Nanobody design against a PilZ domain-containing protein

The site on this PilZ domain-containing protein posed a mixed chemical problem. It combined strands bearing aliphatic and aromatic side chains with loops rich in arginine and dotted with acidic residues, so a binder had to cover greasy surface while accommodating both kinds of charge. All structures and effects on binding described here were computational judgments of a modelled interface, and none was measured.

Target sequence: MNRLRFLRSPSPAPRPRRFAYPVPWRVDRSAAPHLRLVNDGREPLSGVTVSVAGGSRLRVSGPSSVQPGEAVRASVSGRHPERDTVLVVRWFPPDGREYLWQISL

Starting nanobody: QVQLQESGGGLVQAGGSLRLSCAASGRTSSINEFGWFRKAPGKEREFVAAIDWSDGSTYYADSVKGRFAFSRDNAKNTVYLQMNSLKPEDTAVYYCVATSLVIVHYDTLLGWQYWGQGTQVTVSS

Residues were numbered sequentially along each chain, without an antibody numbering scheme. In the starting model, the nanobody's CDR3 lay along the target strand around Leu100, held by backbone hydrogen bonds from binder Val102 and Val104. Binder Glu33 and Asp52 formed salt bridges with target Arg18, and binder Asp107 paired with target Arg15. Every swap was made in the nanobody, and each round was compared with the parent, the best design up to that point.

Round 1. His105Gln and Tyr106Leu, both in CDR3, were together predicted to boost binding. The histidine had rested against target Arg15, whereas the glutamine lay against target Gln102 and hydrogen-bonded to its backbone. The leucine touched only target Arg17, giving up the tyrosine's hydrogen bonds to target Pro16 and Arg18. A new bond to the strand may have outweighed those loop contacts, though neither swap was tested alone. This design became the parent.

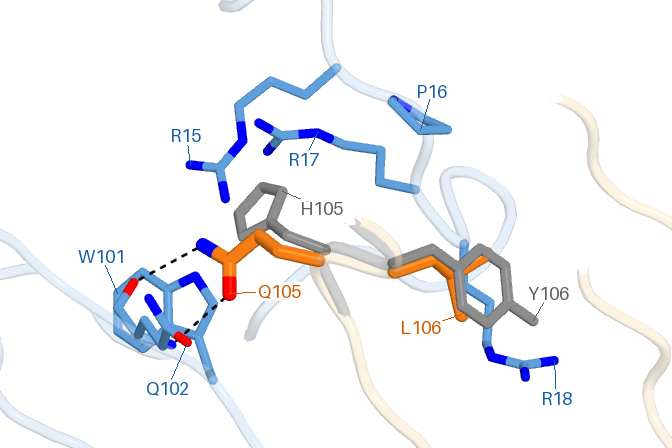
His105Gln and Tyr106Leu near target Arg15 to Arg18, Trp101 and Gln102, with old side chains gray, new ones orange and target residues blue. In every panel, a dashed line is a polar contact in that particular model; only those that persist from model to model count as bonds in the text.

Round 2. Pairing Ile103Ala with Leu106Glu in CDR3 was predicted to diminish binding sharply. In the parent, the isoleucine had grazed target Leu100 and the leucine had leaned on target Arg17. The variant could not be placed reliably, so its contacts were unknown. Both swaps removed hydrophobic surface, a possible cause, and the parent was kept.

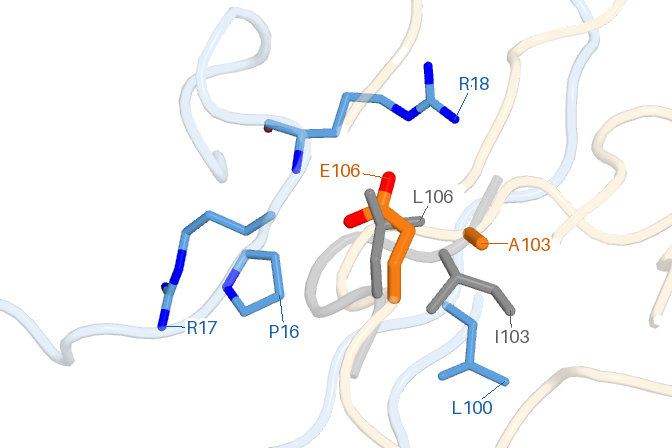
Ile103Ala and Leu106Glu laid onto the parent's pose, with target Pro16, Arg17, Arg18 and Leu100.

Round 3. On its own, Ile103Leu was predicted to boost binding. Where isoleucine had only brushed target Leu100, leucine settled against it. The two are isomers, but leucine branches one carbon farther from the backbone, which probably put its methyl groups in better reach of the target side chain. The swap was carried forward.

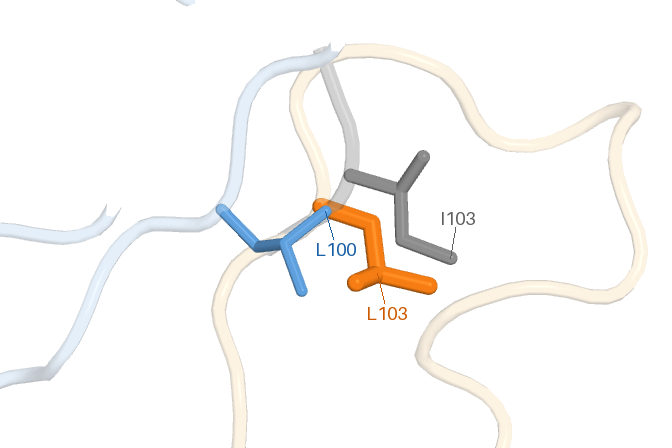
Ile103Leu beside target Leu100.

Round 4. Asn32Gln in CDR1 and Ser54Pro in CDR2 left predicted binding about the same. The longer glutamine turned a glancing contact with target Arg97 into a hydrogen bond and closer packing, while the proline stayed as marginal to that arginine as the serine had been. A hydrogen bond at an exposed edge competes with water and may have been worth little. Neither swap was retained.

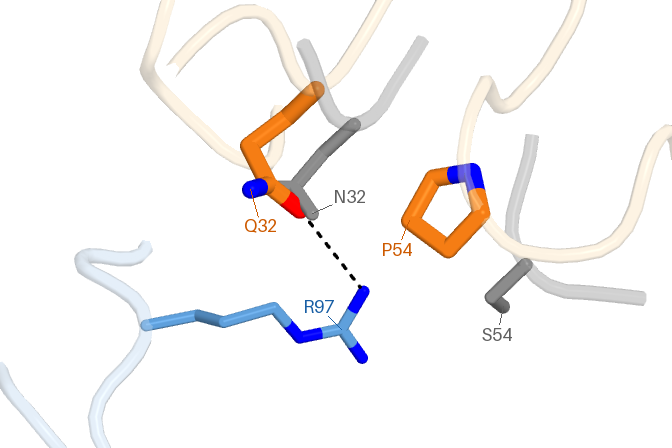
Asn32Gln and Ser54Pro near target Arg97.

Round 5. The CDR3 swaps Leu101Tyr and Leu110Phe were predicted to diminish binding. The tyrosine met target Glu98 and Leu100, just as the leucine had. The phenylalanine moved from its predecessor's partner, target Gln102, to target Val88 and Leu100. Rigid rings may have fitted less comfortably than leucines, but the contacts did not show which swap was responsible. The parent stood.

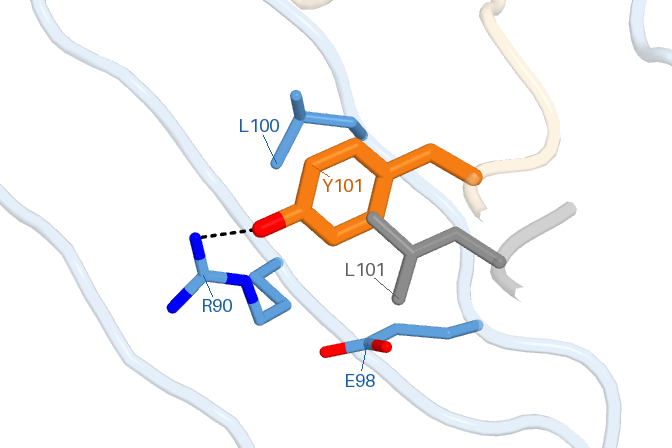
Leu101Tyr with target Arg90, Glu98 and Leu100.

Round 6. A steep drop in binding was predicted for Val104Trp, in the middle of CDR3. The valine had nestled among target Val23, Leu100 and Trp101. The tryptophan kept the backbone hydrogen bond to target Leu100 and reached farther, to target Phe19, Tyr21, Pro22, Trp91 and Tyr99, but the binder shifted its pose. The indole was probably too large for the space that valine filled, despite the wider contact. Valine stayed.

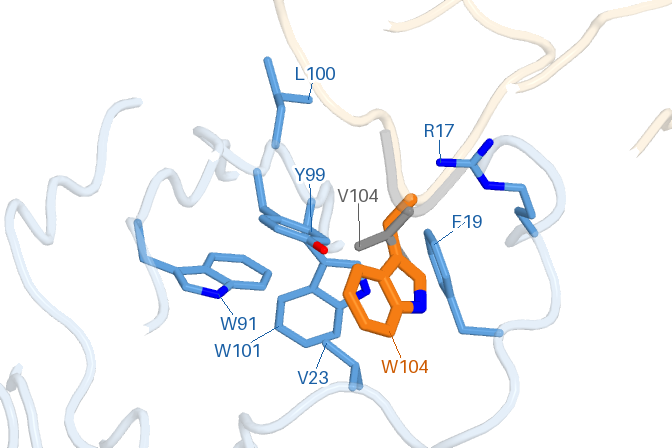
Val104Trp among target Arg17, Phe19, Val23, Trp91, Tyr99, Leu100 and Trp101.

Round 7. Leu101Phe, combined with the reversion Leu103Ile, was predicted to diminish binding. The phenylalanine kept the contacts with target Glu98 and Leu100 and added target Arg90, while the isoleucine again scarcely reached target Leu100. The pose also moved. Undoing the gain of round 3 could have accounted for the decline, leaving the ring's own effect uncertain. Both swaps were dropped.

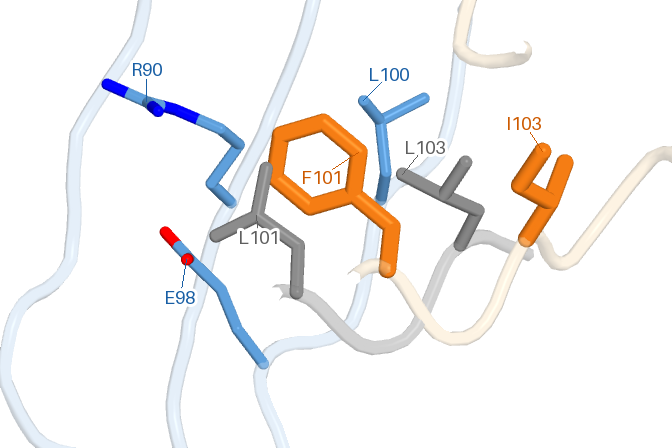
Leu101Phe and Leu103Ile with target Arg90, Glu98 and Leu100.

Round 8. Tyr59Ala in CDR2 and Leu101Ile in CDR3 were predicted to diminish binding greatly. The tyrosine, which in this parent lay against target Phe19, gave way to an alanine with no lasting contact. The isoleucine added target Tyr99 to the leucine's partners, target Glu98 and Leu100, and the binder changed position. Losing the aromatic support was a plausible cause, although altered branching at binder position 101 could also have mattered. The parent was unchanged.

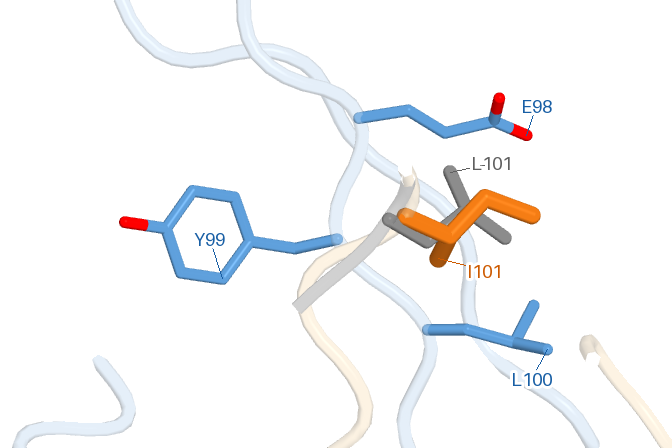
Leu101Ile with target Glu98, Tyr99 and Leu100, the old binder laid onto the new pose.

Round 9. Asp107Glu in CDR3 made no appreciable difference to predicted binding. The aspartate had no persistent partner in this parent, and the longer glutamate formed a salt bridge with target Arg15 as the pose shifted. An exposed ion pair with a flexible loop may barely have repaid the cost of ordering both side chains. Aspartate was kept.

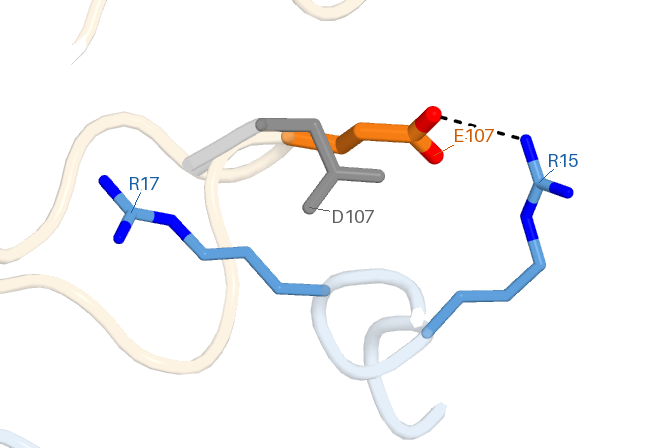
Asp107Glu near target Arg15 and Arg17.

Round 10. Asp52Ile in CDR2 and Val102Arg in CDR3 were predicted to boost binding. The aspartate had by then lost steady contact, and the isoleucine found the ring of target Tyr21. The arginine preserved the valine's backbone hydrogen bonds to target Glu98 and Leu100 and its packing with target Arg97 and Tyr99. It added contact with target Tyr21, a hydrogen bond to target Tyr99 and a salt bridge to target Asp95, though it sat near the like charge of target Arg97. In the shifted pose, binder Asn32 and Glu33 hydrogen-bonded to target Tyr21, and binder Val104 made a backbone bond to target Ala20. Enclosing the tyrosine and pairing the aspartate probably both helped, but the swaps' shares could not be separated. This became the parent.

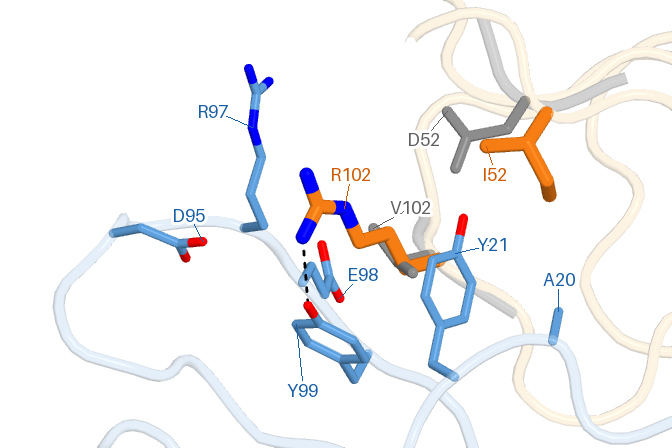
Asp52Ile and Val102Arg with target Ala20, Tyr21, Asp95, Arg97, Glu98 and Tyr99.

Round 11. With Leu101Arg and Leu103Phe in CDR3, predicted binding diminished markedly. The new arginine touched target Leu100 but lost the leucine's contact with target Glu98, despite their opposite charges. The phenylalanine spread beyond target Leu100 to Val88, Trp101 and Gln102, and binder Leu110 picked up target Ala53. Meanwhile, binder Arg102 lost its salt bridge to target Asp95 and its hydrogen bonds to target Glu98 and Tyr99, suggesting that bulkier neighbours had displaced it. Neither swap was kept.

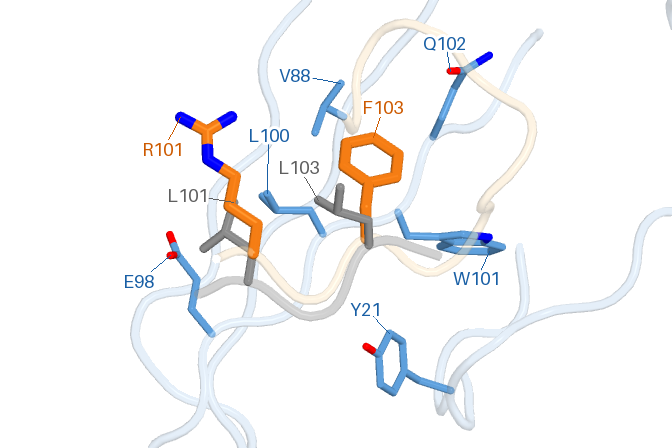
Leu101Arg and Leu103Phe with target Tyr21, Val88, Glu98, Leu100, Trp101 and Gln102.

Round 12. Asn32Asp in CDR1 and Leu103Ala in CDR3 were predicted to diminish binding severely. The aspartate did not maintain the asparagine's hydrogen bond to target Tyr21, and the alanine only skimmed target Ala20, Tyr21 and Leu100. Binder Arg102 lost its bonds to target Asp95 and Tyr99, and binder Val104 its packing with target Leu100. Either swap could have loosened this connected set of contacts, and the parent remained.

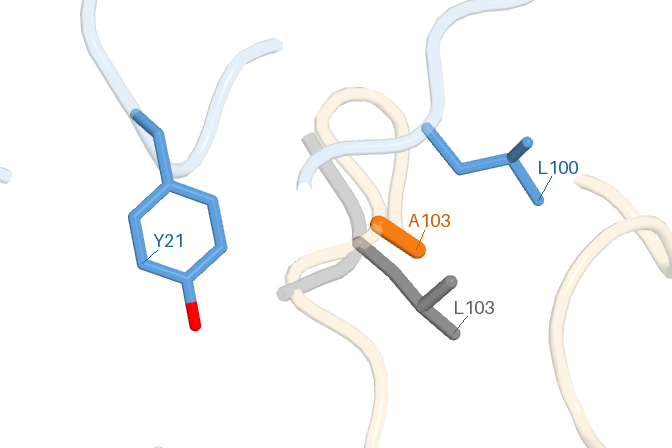
Leu103Ala with target Tyr21 and Leu100.

Round 13. The single CDR3 swap Thr108Tyr was predicted to diminish binding. The threonine had hydrogen-bonded to target Gln102, whereas the tyrosine lay against that residue and target Val88 without the bond. Binder Leu110 lost its contacts with the same target residues, so the ring seemed to have taken a neighbour's place while sacrificing a polar interaction. Threonine was retained.

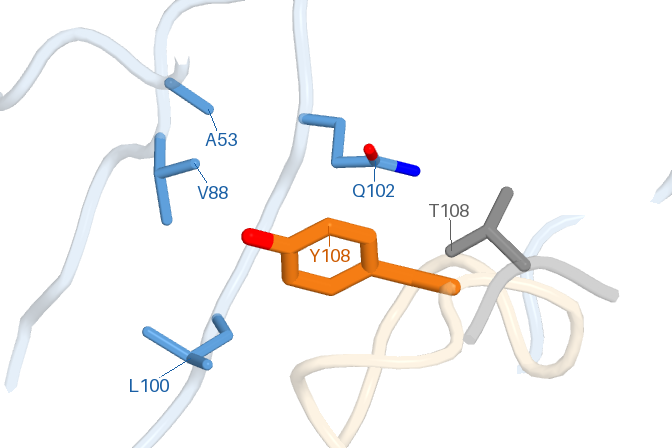
Thr108Tyr with target Ala53, Val88, Leu100 and Gln102.

Round 14. For Ile52Val in CDR2 with Leu103Ala in CDR3, the prediction was much diminished binding. The original side chains had covered target Tyr21 and Leu100, respectively, and the trimmed variant gave no trustworthy binding geometry. Alanine at binder position 103 had also featured in the losses of rounds 2 and 12, which cast suspicion on it without isolating it. The parent carried on.

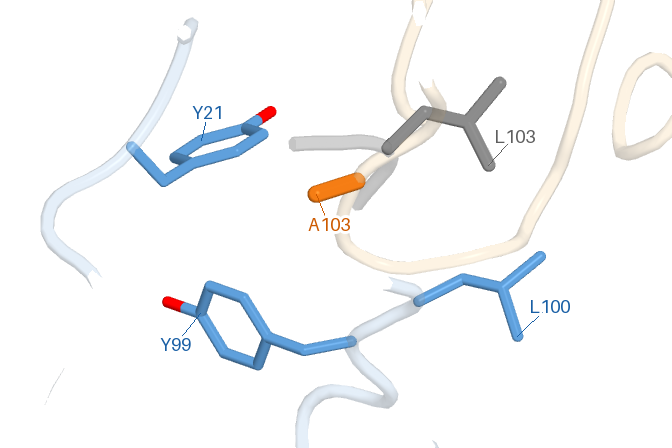
Leu103Ala laid onto the parent's pose, with target Tyr21, Tyr99 and Leu100.

Round 15. Leu106Ile and Leu110Ile in CDR3 were predicted to leave binding essentially unchanged. At binder position 106, the leucine's contact with target Ala20 became a faint one. At binder position 110, isoleucine met target Val88 and Gln102 as leucine had. These positions appeared tolerant of a change in branching, and the leucines stayed.

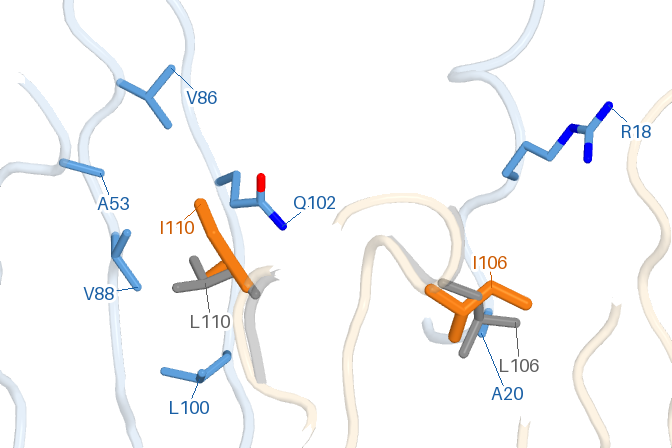
Leu106Ile and Leu110Ile with target Arg18, Ala20, Ala53, Val86, Val88, Leu100 and Gln102.

Round 16. Leu110Asp alone was predicted to diminish binding drastically. The leucine had covered target Val88 and Gln102, and with aspartate the model found no dependable placement for the binder. A short carboxylate beside that valine would probably have shed water without gaining a charged partner. The swap was discarded.

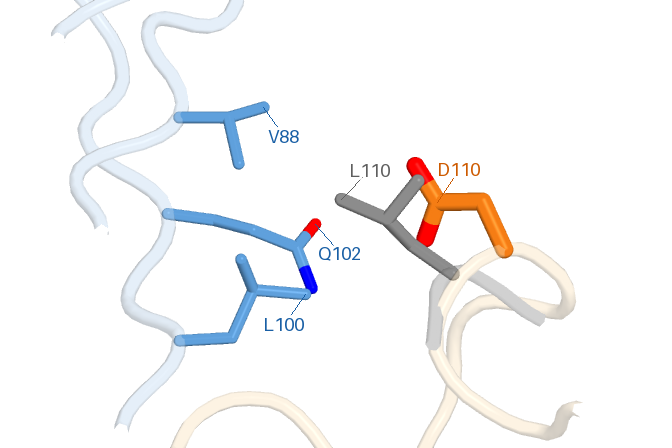
Leu110Asp laid onto the parent's pose, with target Val88, Leu100 and Gln102.

Round 17. Ile52Val in CDR2 and Gly111Glu in CDR3 brought a large predicted fall in binding. In the parent, the isoleucine had rested on target Tyr21 and the glycine had just reached target Leu100. The variant's pose was too uncertain to interpret. Glutamate may have crowded a hydrophobic surface or altered the loop's shape, but the shortened side chain at binder position 52, shared with round 14, could also have contributed. The parent was kept.

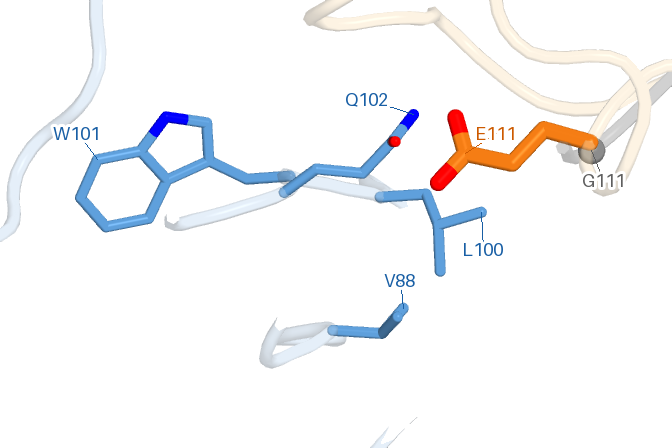
Gly111Glu laid onto the parent's pose, with target Val88, Leu100, Trp101 and Gln102.

The best design overall was that of round 10, carrying Asp52Ile, Val102Arg, Ile103Leu, His105Gln and Tyr106Leu. It was predicted to bind far better than the starting nanobody, and its interface was modelled with confidence.

Final nanobody: QVQLQESGGGLVQAGGSLRLSCAASGRTSSINEFGWFRKAPGKEREFVAAIIWSDGSTYYADSVKGRFAFSRDNAKNTVYLQMNSLKPEDTAVYYCVATSLRLVQLDTLLGWQYWGQGTQVTVSS

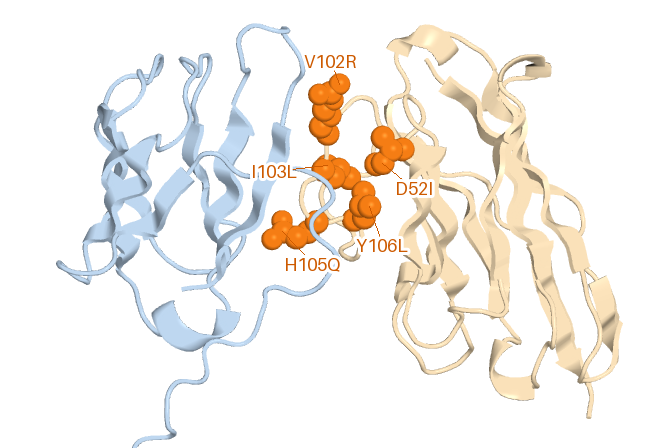
The final complex, with the target pale blue, the binder pale orange and side chains that differ from the start shown as orange spheres.

The predictions favored a CDR3 that paired its backbone with target Ala20, Glu98 and Leu100 and covered the strand with medium-sized aliphatic side chains. On the binder, that meant leucine at 103, valine at 104 and leucine or isoleucine at 110. Leucine also remained the choice at 101, although its replacements were tried only in pairs. Polar groups suited particular partners: binder Arg102 reached target Asp95 and Tyr99, while binder Gln105 and Thr108 hydrogen-bonded to target Gln102. In the target's loop, Tyr21 was met by binder Ile52, Asn32 and Glu33, and Ala20 by binder Tyr59 and Leu106.

The predictions argued most directly against tryptophan at binder position 104, tyrosine at 108 and aspartate at 110. Paired swaps also counselled caution over alanine or phenylalanine at 103, shortening 52 or 59, and placing an acid at 32, 106 or 111. Extra polar contacts with target Arg15 or Arg97 brought no predicted gain. The models favored side chains sized to the hydrophobic strand surface, leaving the backbone pairing and neighbouring contacts intact.